The target was a universal stress protein from Hyphomicrobiales, possibly a single domain of it: MQILAATDFSTRSYRALRRAGLLARACGAELSLVHVVDDDQPPDLVAIETREAERILAEQIAAMAELQSLRSRPMVIVGDPFDGILRTATAVQADLIVRGRTANSFCRMSSSGRQSSA

The starting nanobody, numbered sequentially along its chain, was: DVQLVESGGGSVQAGGSLRLSCAASGRTRSTNYMAWFRQAPGKEREFVVAINRYSGSTSYADSVKGRFTISVDNAKDTVYLQMNSLKPEDTAVYYCAAGLVFMDDDGSWDYWGLGTQVTVSS

A model of the two together, with the target as the first chain:
């Protein structure tokens, strides 16, 4: 099972990353984390933001207790933010995309299939 | 789609140098990482090096660290591999790869070139 969590480095997305980590642990899933740098910008700014995003994402992963026992894959890609998340989900064959509230229901439902709500 | 064409392969004596090029064409902005893989006779294709074409961040296989250097020219959509201090063990077909994400196995890369032969004689 593959979970993709998208972050824009906001407080809300940081909480979503922690939740994604808890879900991955509970489901025995692999976790990929993506930040998309908007490519509608000057090339020099895109390069700077990509390097900064790589650093920030690594620091957040290192600081999150929820991720310490997981093999997580941090990724920074350049593209259109919405399309970039979808294309990344395809590339890693994600079963679930986390962007805030969406993740809370998928893992509980799909991992059980026939089970009543838990 | 993206097309990748490698060049610069050839024969060289041990201790020599070669510079490989991989020219990308097509929808190249759909790829974020470029890499080199190699396959020696009778062996599986193995990872050599990758670069995030936007940040310049690189990852090298241990066997080539300090000898090989990857670089990218985004204006030309071309990646280069400078190979120094070549050894007979570096003899292989070298493949250029491109993709949205980085993985050090060959199963996750979207586009591949046809390869260029590098032969290092002792």
């Amino acid at each position: 099972m593959q979970i993709l969590a998208a972050t824009d480095f906001s407080t809300r997305s940081y909480r979503a990353l922690r939740r994604a980590g808890l879900l991955a642990r509970a489901c025995g899933a692999e976790l990929s984390l993506v930040h998309v740098v908007d490519d509608d910008q000057p090339p020099d700014l895109v390069a700077i933001e990509t390097r900064e995003a790589e650093r920030i994402l690594a620091e957040q992963i290192a600081a999150m207790a929820e991720l310490q026992s997981l093999r997580s894959r941090p990724m920074v890609i350049v593209g259109d933010p919405f399309d970039g998340i979808l294309r990344t989900a395809t590339a890693v064959q994600a079963d679930l995309i986390v962007r805030g509230r969406t993740a809370n229901s998928f893992c509980r439902m799909s991992s059980s299939g026939r089970q009543s709500s838990a | 789609d993206v097309q990748l064409v490698e060049s610069g392969g050839g024969s060289v004596q041990a201790g020599g140098s070669l510079r490989l090029s991989c020219a990308a064409s097509g929808r190249t902005r759909s790829t974020n990482y470029m890499a080199w893989f190699r396959q020696a006779p009778g062996k599986e294709r193995e990872f050599v090096v990758a670069i995030n074409r936007y940040s310049g961040s690189t990852s090298y296989a241990d066997s080539v660290k300090g000898r090989f250097t990857i670089s990218v020219d985004n204006a030309k959509d071309t990646v280069y591999l400078q190979m120094n201090s070549l050894k007979p063990e570096d003899t292989a077909v070298y493949y250029c790869a491109a993709g949205l994400v980085f993985m050090d196995d060959d199963g996750s890369w979207d586009y591949w070139g046809l390869g260029t032969q590098v032969t290092v004689s002792s």

All structures and binding effects described here were computed rather than measured.

With Y54E and S55T in CDR2, the first design was predicted to underperform the starting nanobody. Y54 had rested on the target's T50 and V78, while S55 lay against target T50 and R51 and hydrogen-bonded to E54. The variant could not be placed reliably. Putting a glutamate near the target's own E54 may have hurt, as may crowding the serine's position.

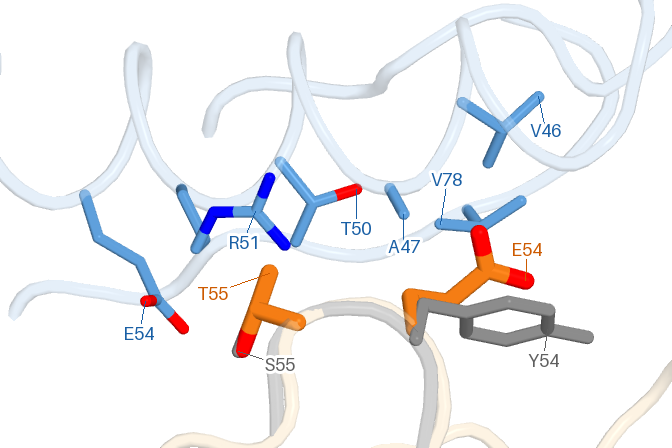
Y54E and S55T, overlaid on the earlier pose near target T50, R51, E54 and V78, with old side chains gray, new ones orange and target residues blue. In every panel, a dashed line is a polar contact in that particular model; the text counts only contacts that most of the models share.

With Y54W and L100F, the modelled interaction benefited. The tryptophan kept target T50 and V78 and added V46. In CDR3, the phenylalanine kept target I77 and R87 and added G84, where the absence of a side chain can let a ring lie close. Both plausibly covered more nonpolar surface. The binder's Y33 also gained a hydrogen bond to the target's V76 backbone, while its N32 stopped packing against V78. This became the working design.

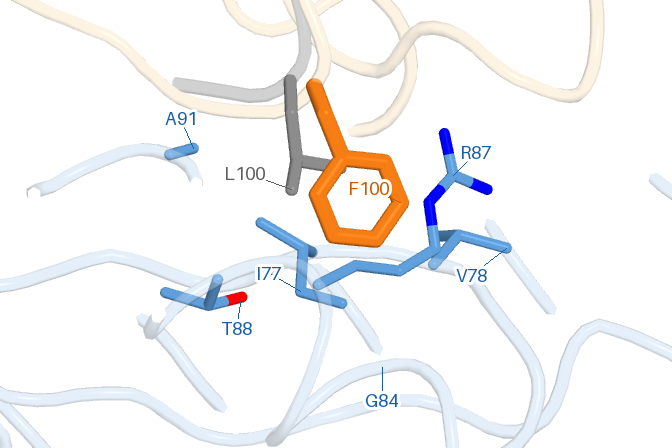
L100F beside target I77, G84 and R87.

After N52D and F100M, predicted binding was much weaker. N52 in CDR2 had hydrogen-bonded to the target's E54 and V76 backbone, and an aspartate would bring a like charge to that glutamate. Methionine also gave up the ring that had covered target I77, G84 and R87. No dependable pose emerged, and either swap could have been responsible.

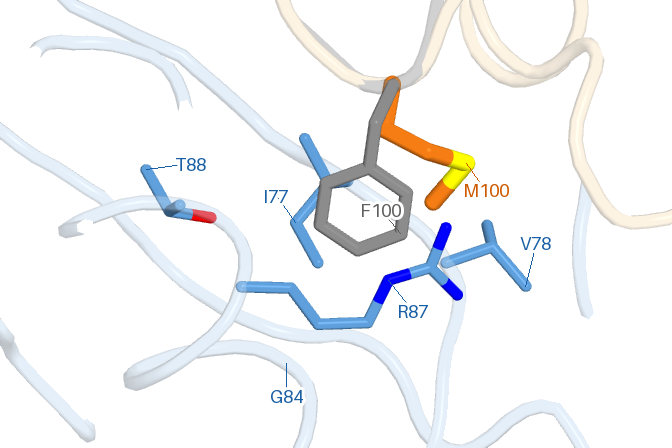
F100M, overlaid on the earlier pose near target I77, G84 and R87.

Next came Y33F alone, in CDR1, which gave a tighter predicted binder and was kept. Removing the hydroxyl cost the hydrogen bond to the target's V76 backbone, and the ring only grazed V76 and I77. The binder's N32 regained its packing on target V78, while V101 lost target M75. Perhaps the loop settled better without the hydroxyl, though these contacts offered no clear explanation.

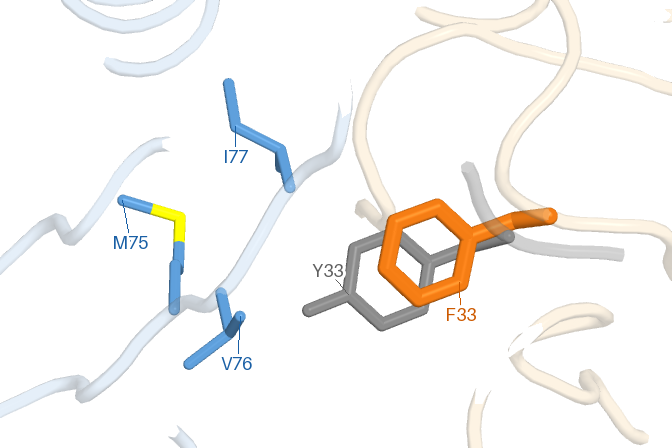
Y33F next to target V76 and I77.

The variant with M103L and D104E in CDR3 was computed to bind better, and both swaps were carried forward. Leucine lay against target R73 as methionine had, and the binder's V101 recovered target M75. Neither acid at 104 made lasting contact. The less flexible leucine may have steadied the loop, but its contribution was not isolated.

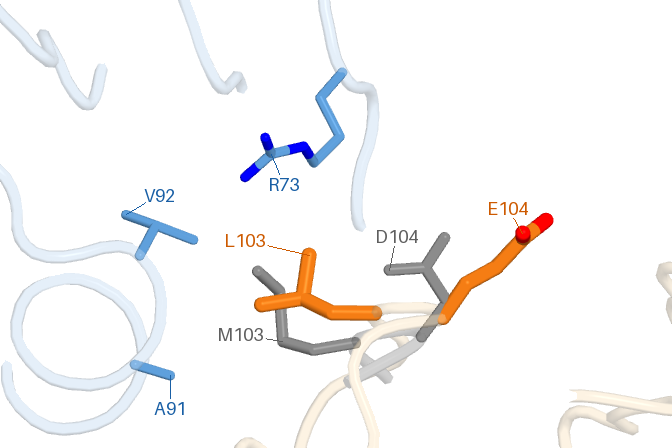
M103L and D104E, with target R73, A91 and V92.

With T28I, S30G and D106S, the modelled complex held about as well as before. None of these CDR1 and CDR3 positions touched the target consistently, before or after, and the working design stayed as it was.

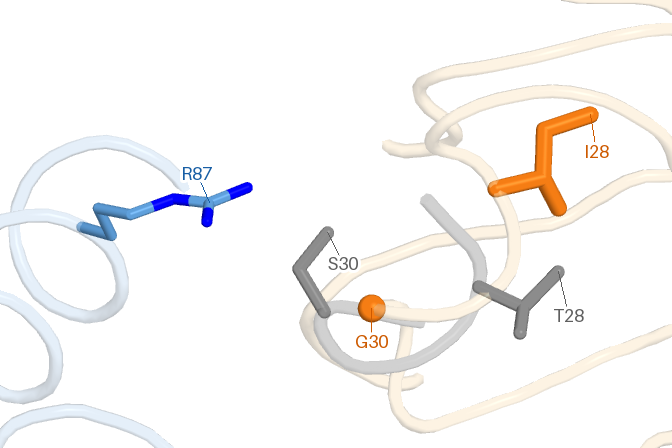
T28I and S30G, with target R87.

With F33L, the binder was expected to fall far behind the working design. Phenylalanine had only brushed target V76 and I77, yet the leucine variant had no convincing pose. Since leucine is also hydrophobic, the ring's shape seemed to matter, possibly as support for the binder's own loops.

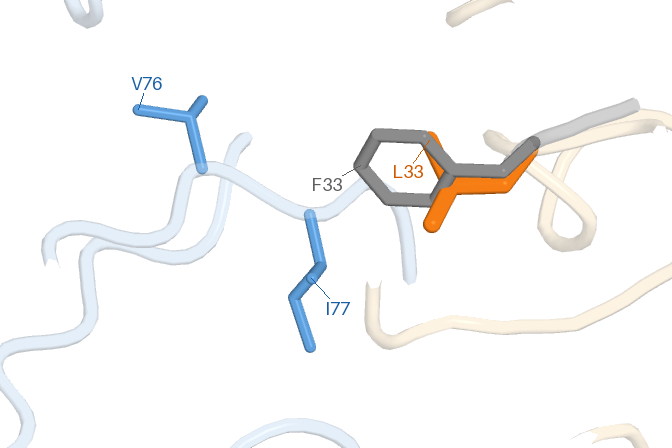
F33L near target V76 and I77.

Under R29S and F100R, the predicted interaction suffered badly. R29 in CDR1 had hydrogen-bonded to the target's D39 backbone, a reach serine would struggle to match. Arginine at 100 replaced a well-packed ring with a positive charge where the target presents R87. Both were plausible liabilities, and the pose was too uncertain to tell them apart.

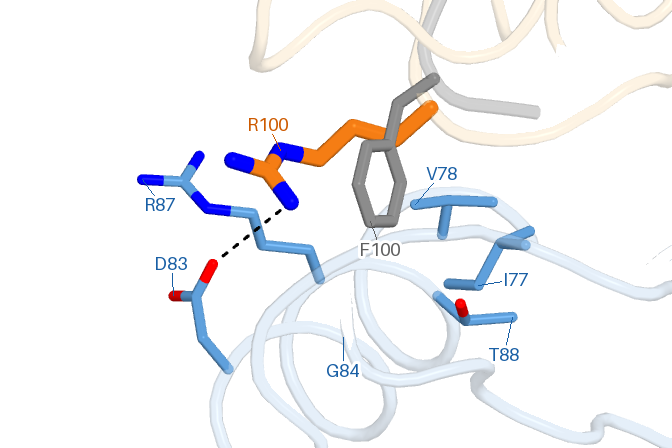
F100R among target I77, D83, G84 and R87.

After W54Y and F100L, which restored two starting residues, computed binding was far weaker. Tyrosine kept target T50 and V78 but lost V46, and leucine kept target I77 and R87 but lost G84. The contacts gained earlier had gone again, supporting the value of the larger side chains as a pair.

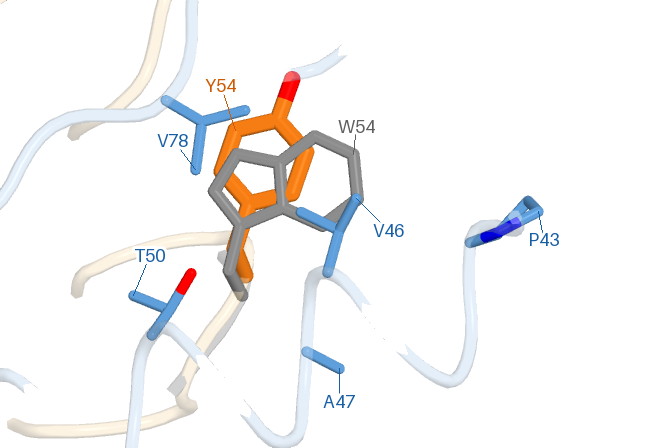
W54Y beside target V46, T50 and V78.

The next design combined N32Y and S57R and was a much looser binder in prediction. N32 had packed against target V78 and hydrogen-bonded to its backbone, while S57 in CDR2 had bonded to target E54. Arginine might in principle pair with that glutamate, but no reliable pose was found. One or both replacements were probably too bulky for sites held by small polar residues.

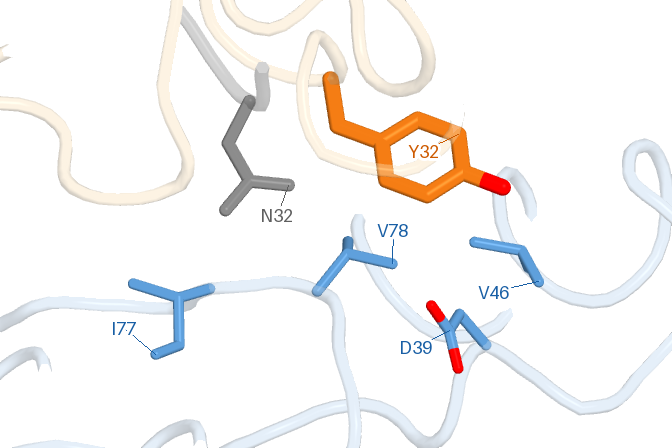
N32Y near target D39, V46, I77 and V78.

The variant carrying F33Y, W54Y and L103F was predicted to bind far worse. Y33 only skimmed target V76 and I77, without its earlier hydrogen bond, and Y54 again lost target V46. F103 kept target R73 and added V92. Whatever that extra contact offered, it did not offset a combination that undid two previously kept swaps.

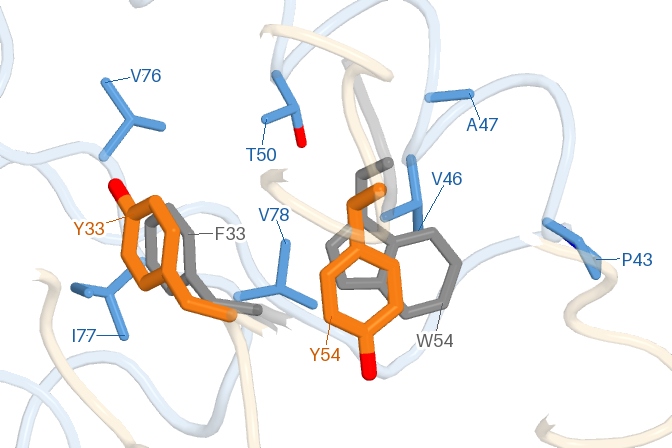
W54Y and F33Y, with target V46, T50, V76, I77 and V78.

With F33Y and F100Y, the modelled complex weakened. Y100 met the same target residues as phenylalanine: I77, G84 and R87. Y33 bonded to the target's V76 backbone again, and the binder's N32 again lost its packing on V78. That trade mirrored the Y33F result, so position 33 might explain the decline, although a cost from the hydroxyl at 100 could not be excluded.

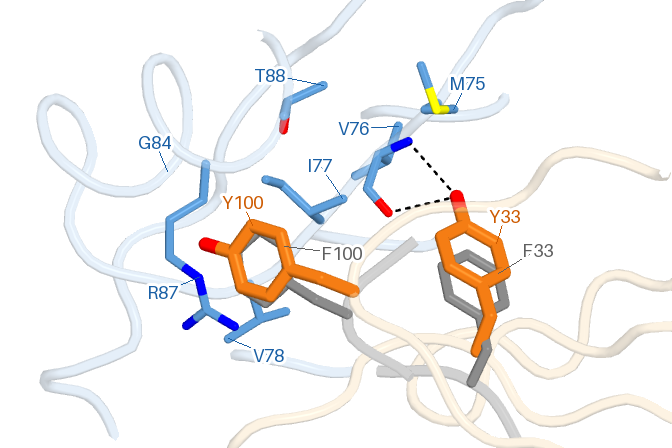
F100Y and F33Y, with target V76, I77, G84 and R87.

With F33S alone, the binder was predicted to trail the working design by a wide margin. Even the light contact with target V76 and I77 disappeared. So small a loss hardly explained the outcome, but together with F33L it suggested a structural role for an aromatic ring here.

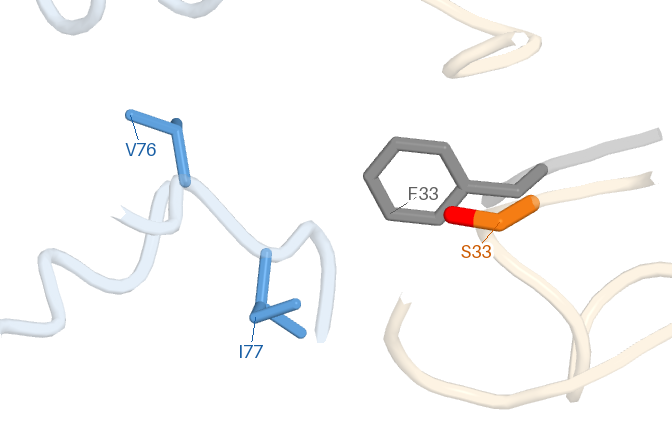
F33S near target V76 and I77.

With S30R, W54Y and F100I, the computed interaction suffered heavily. Position 30 still made no lasting contact, and this time Y54 retained target V46, T50 and V78. Isoleucine at 100 kept only target R87, losing I77 and G84. That was the clearest visible damage, perhaps because a short, branched side chain could not span the patch, though the other swaps may have contributed.

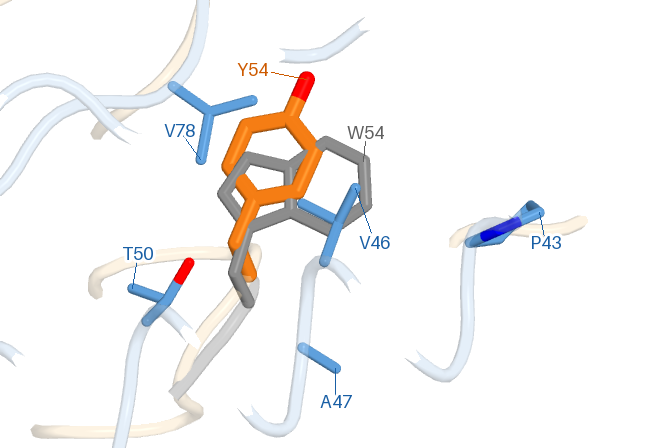
W54Y against target V46, T50 and V78.

After F33L and L103A, predicted binding was much weaker. L33 made no sustained contact, and alanine hardly reached target R73. CDR3 appeared to shift: target T88 passed from the binder's V101 to F100, and F102 formed a backbone hydrogen bond to target R73. Since F33L had been very costly alone, this said little about alanine at 103.

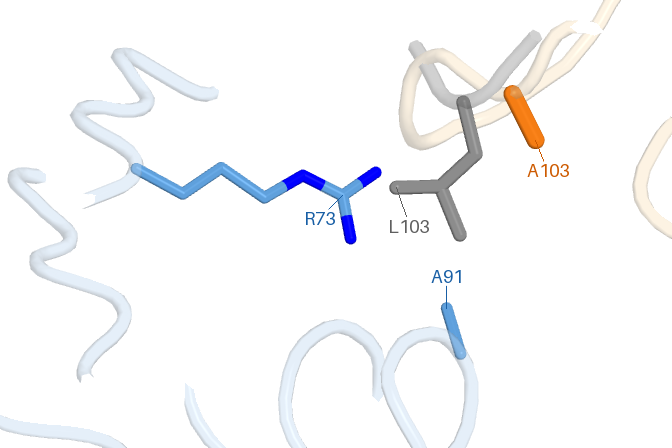
L103A beside target R73 and A91.

Then came S30G, D106S and S108A, which gave a tighter predicted binder and were kept. None of these positions engaged the target steadily in either form, so contacts did not explain the gain. S30G and D106S had made little difference alongside T28I. Either S108A helped, perhaps through the conformation of CDR3, or T28I had masked a benefit.

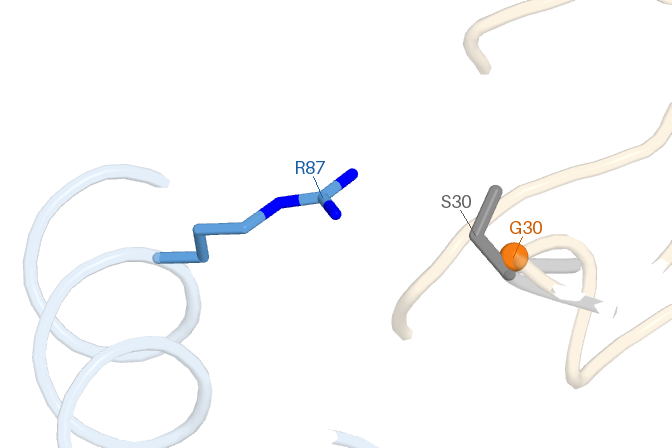
S30G, with target R87.

That last design was the best overall, with a confidently modelled interface and far better predicted binding than the start. It carried S30G, Y33F, Y54W, L100F, M103L, D104E, D106S and S108A: DVQLVESGGGSVQAGGSLRLSCAASGRTRGTNFMAWFRQAPGKEREFVVAINRWSGSTSYADSVKGRFTISVDNAKDTVYLQMNSLKPEDTAVYYCAAGFVFLEDSGAWDYWGLGTQVTVSS

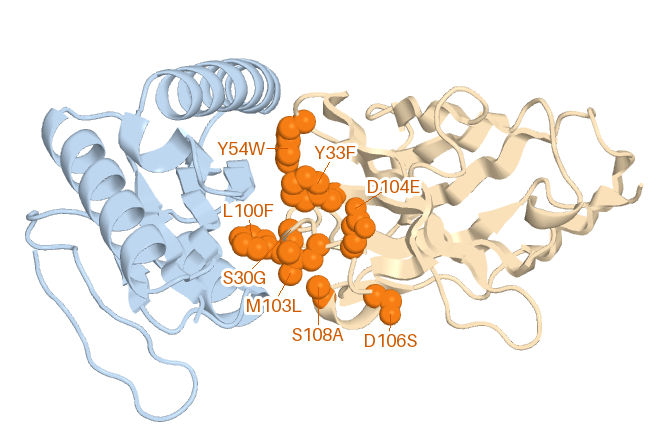
The final complex, with the target pale blue, the binder pale orange and side chains that differ from the start as orange spheres.

For this target, the predictions favored two large aromatic side chains, though their effects were never separated. In the final model, the binder's W54 covered target P43, V46, T50 and V78, and its F100 covered I77, G84 and R87. Hydrophobic residues extended the CDR3 contact, with V101 on target M75, T88 and A91, and L103 on target R73, A91 and V92. Single swaps favored phenylalanine at binder position 33 over tyrosine, and strongly over leucine or serine, despite its slight contact.

The polar contacts stayed with their starting residues. The binder's N52, S55 and S57 all hydrogen-bonded to target E54, its N32 bonded to the V78 backbone, and its R29 formed a salt bridge with D39. The predictions argued most directly against losing the ring at 33. On the evidence of combined swaps, they also disfavored acids near target E54, bulky residues at binder positions 32 and 57, a smaller side chain at 54, and aliphatic or positively charged residues at 100.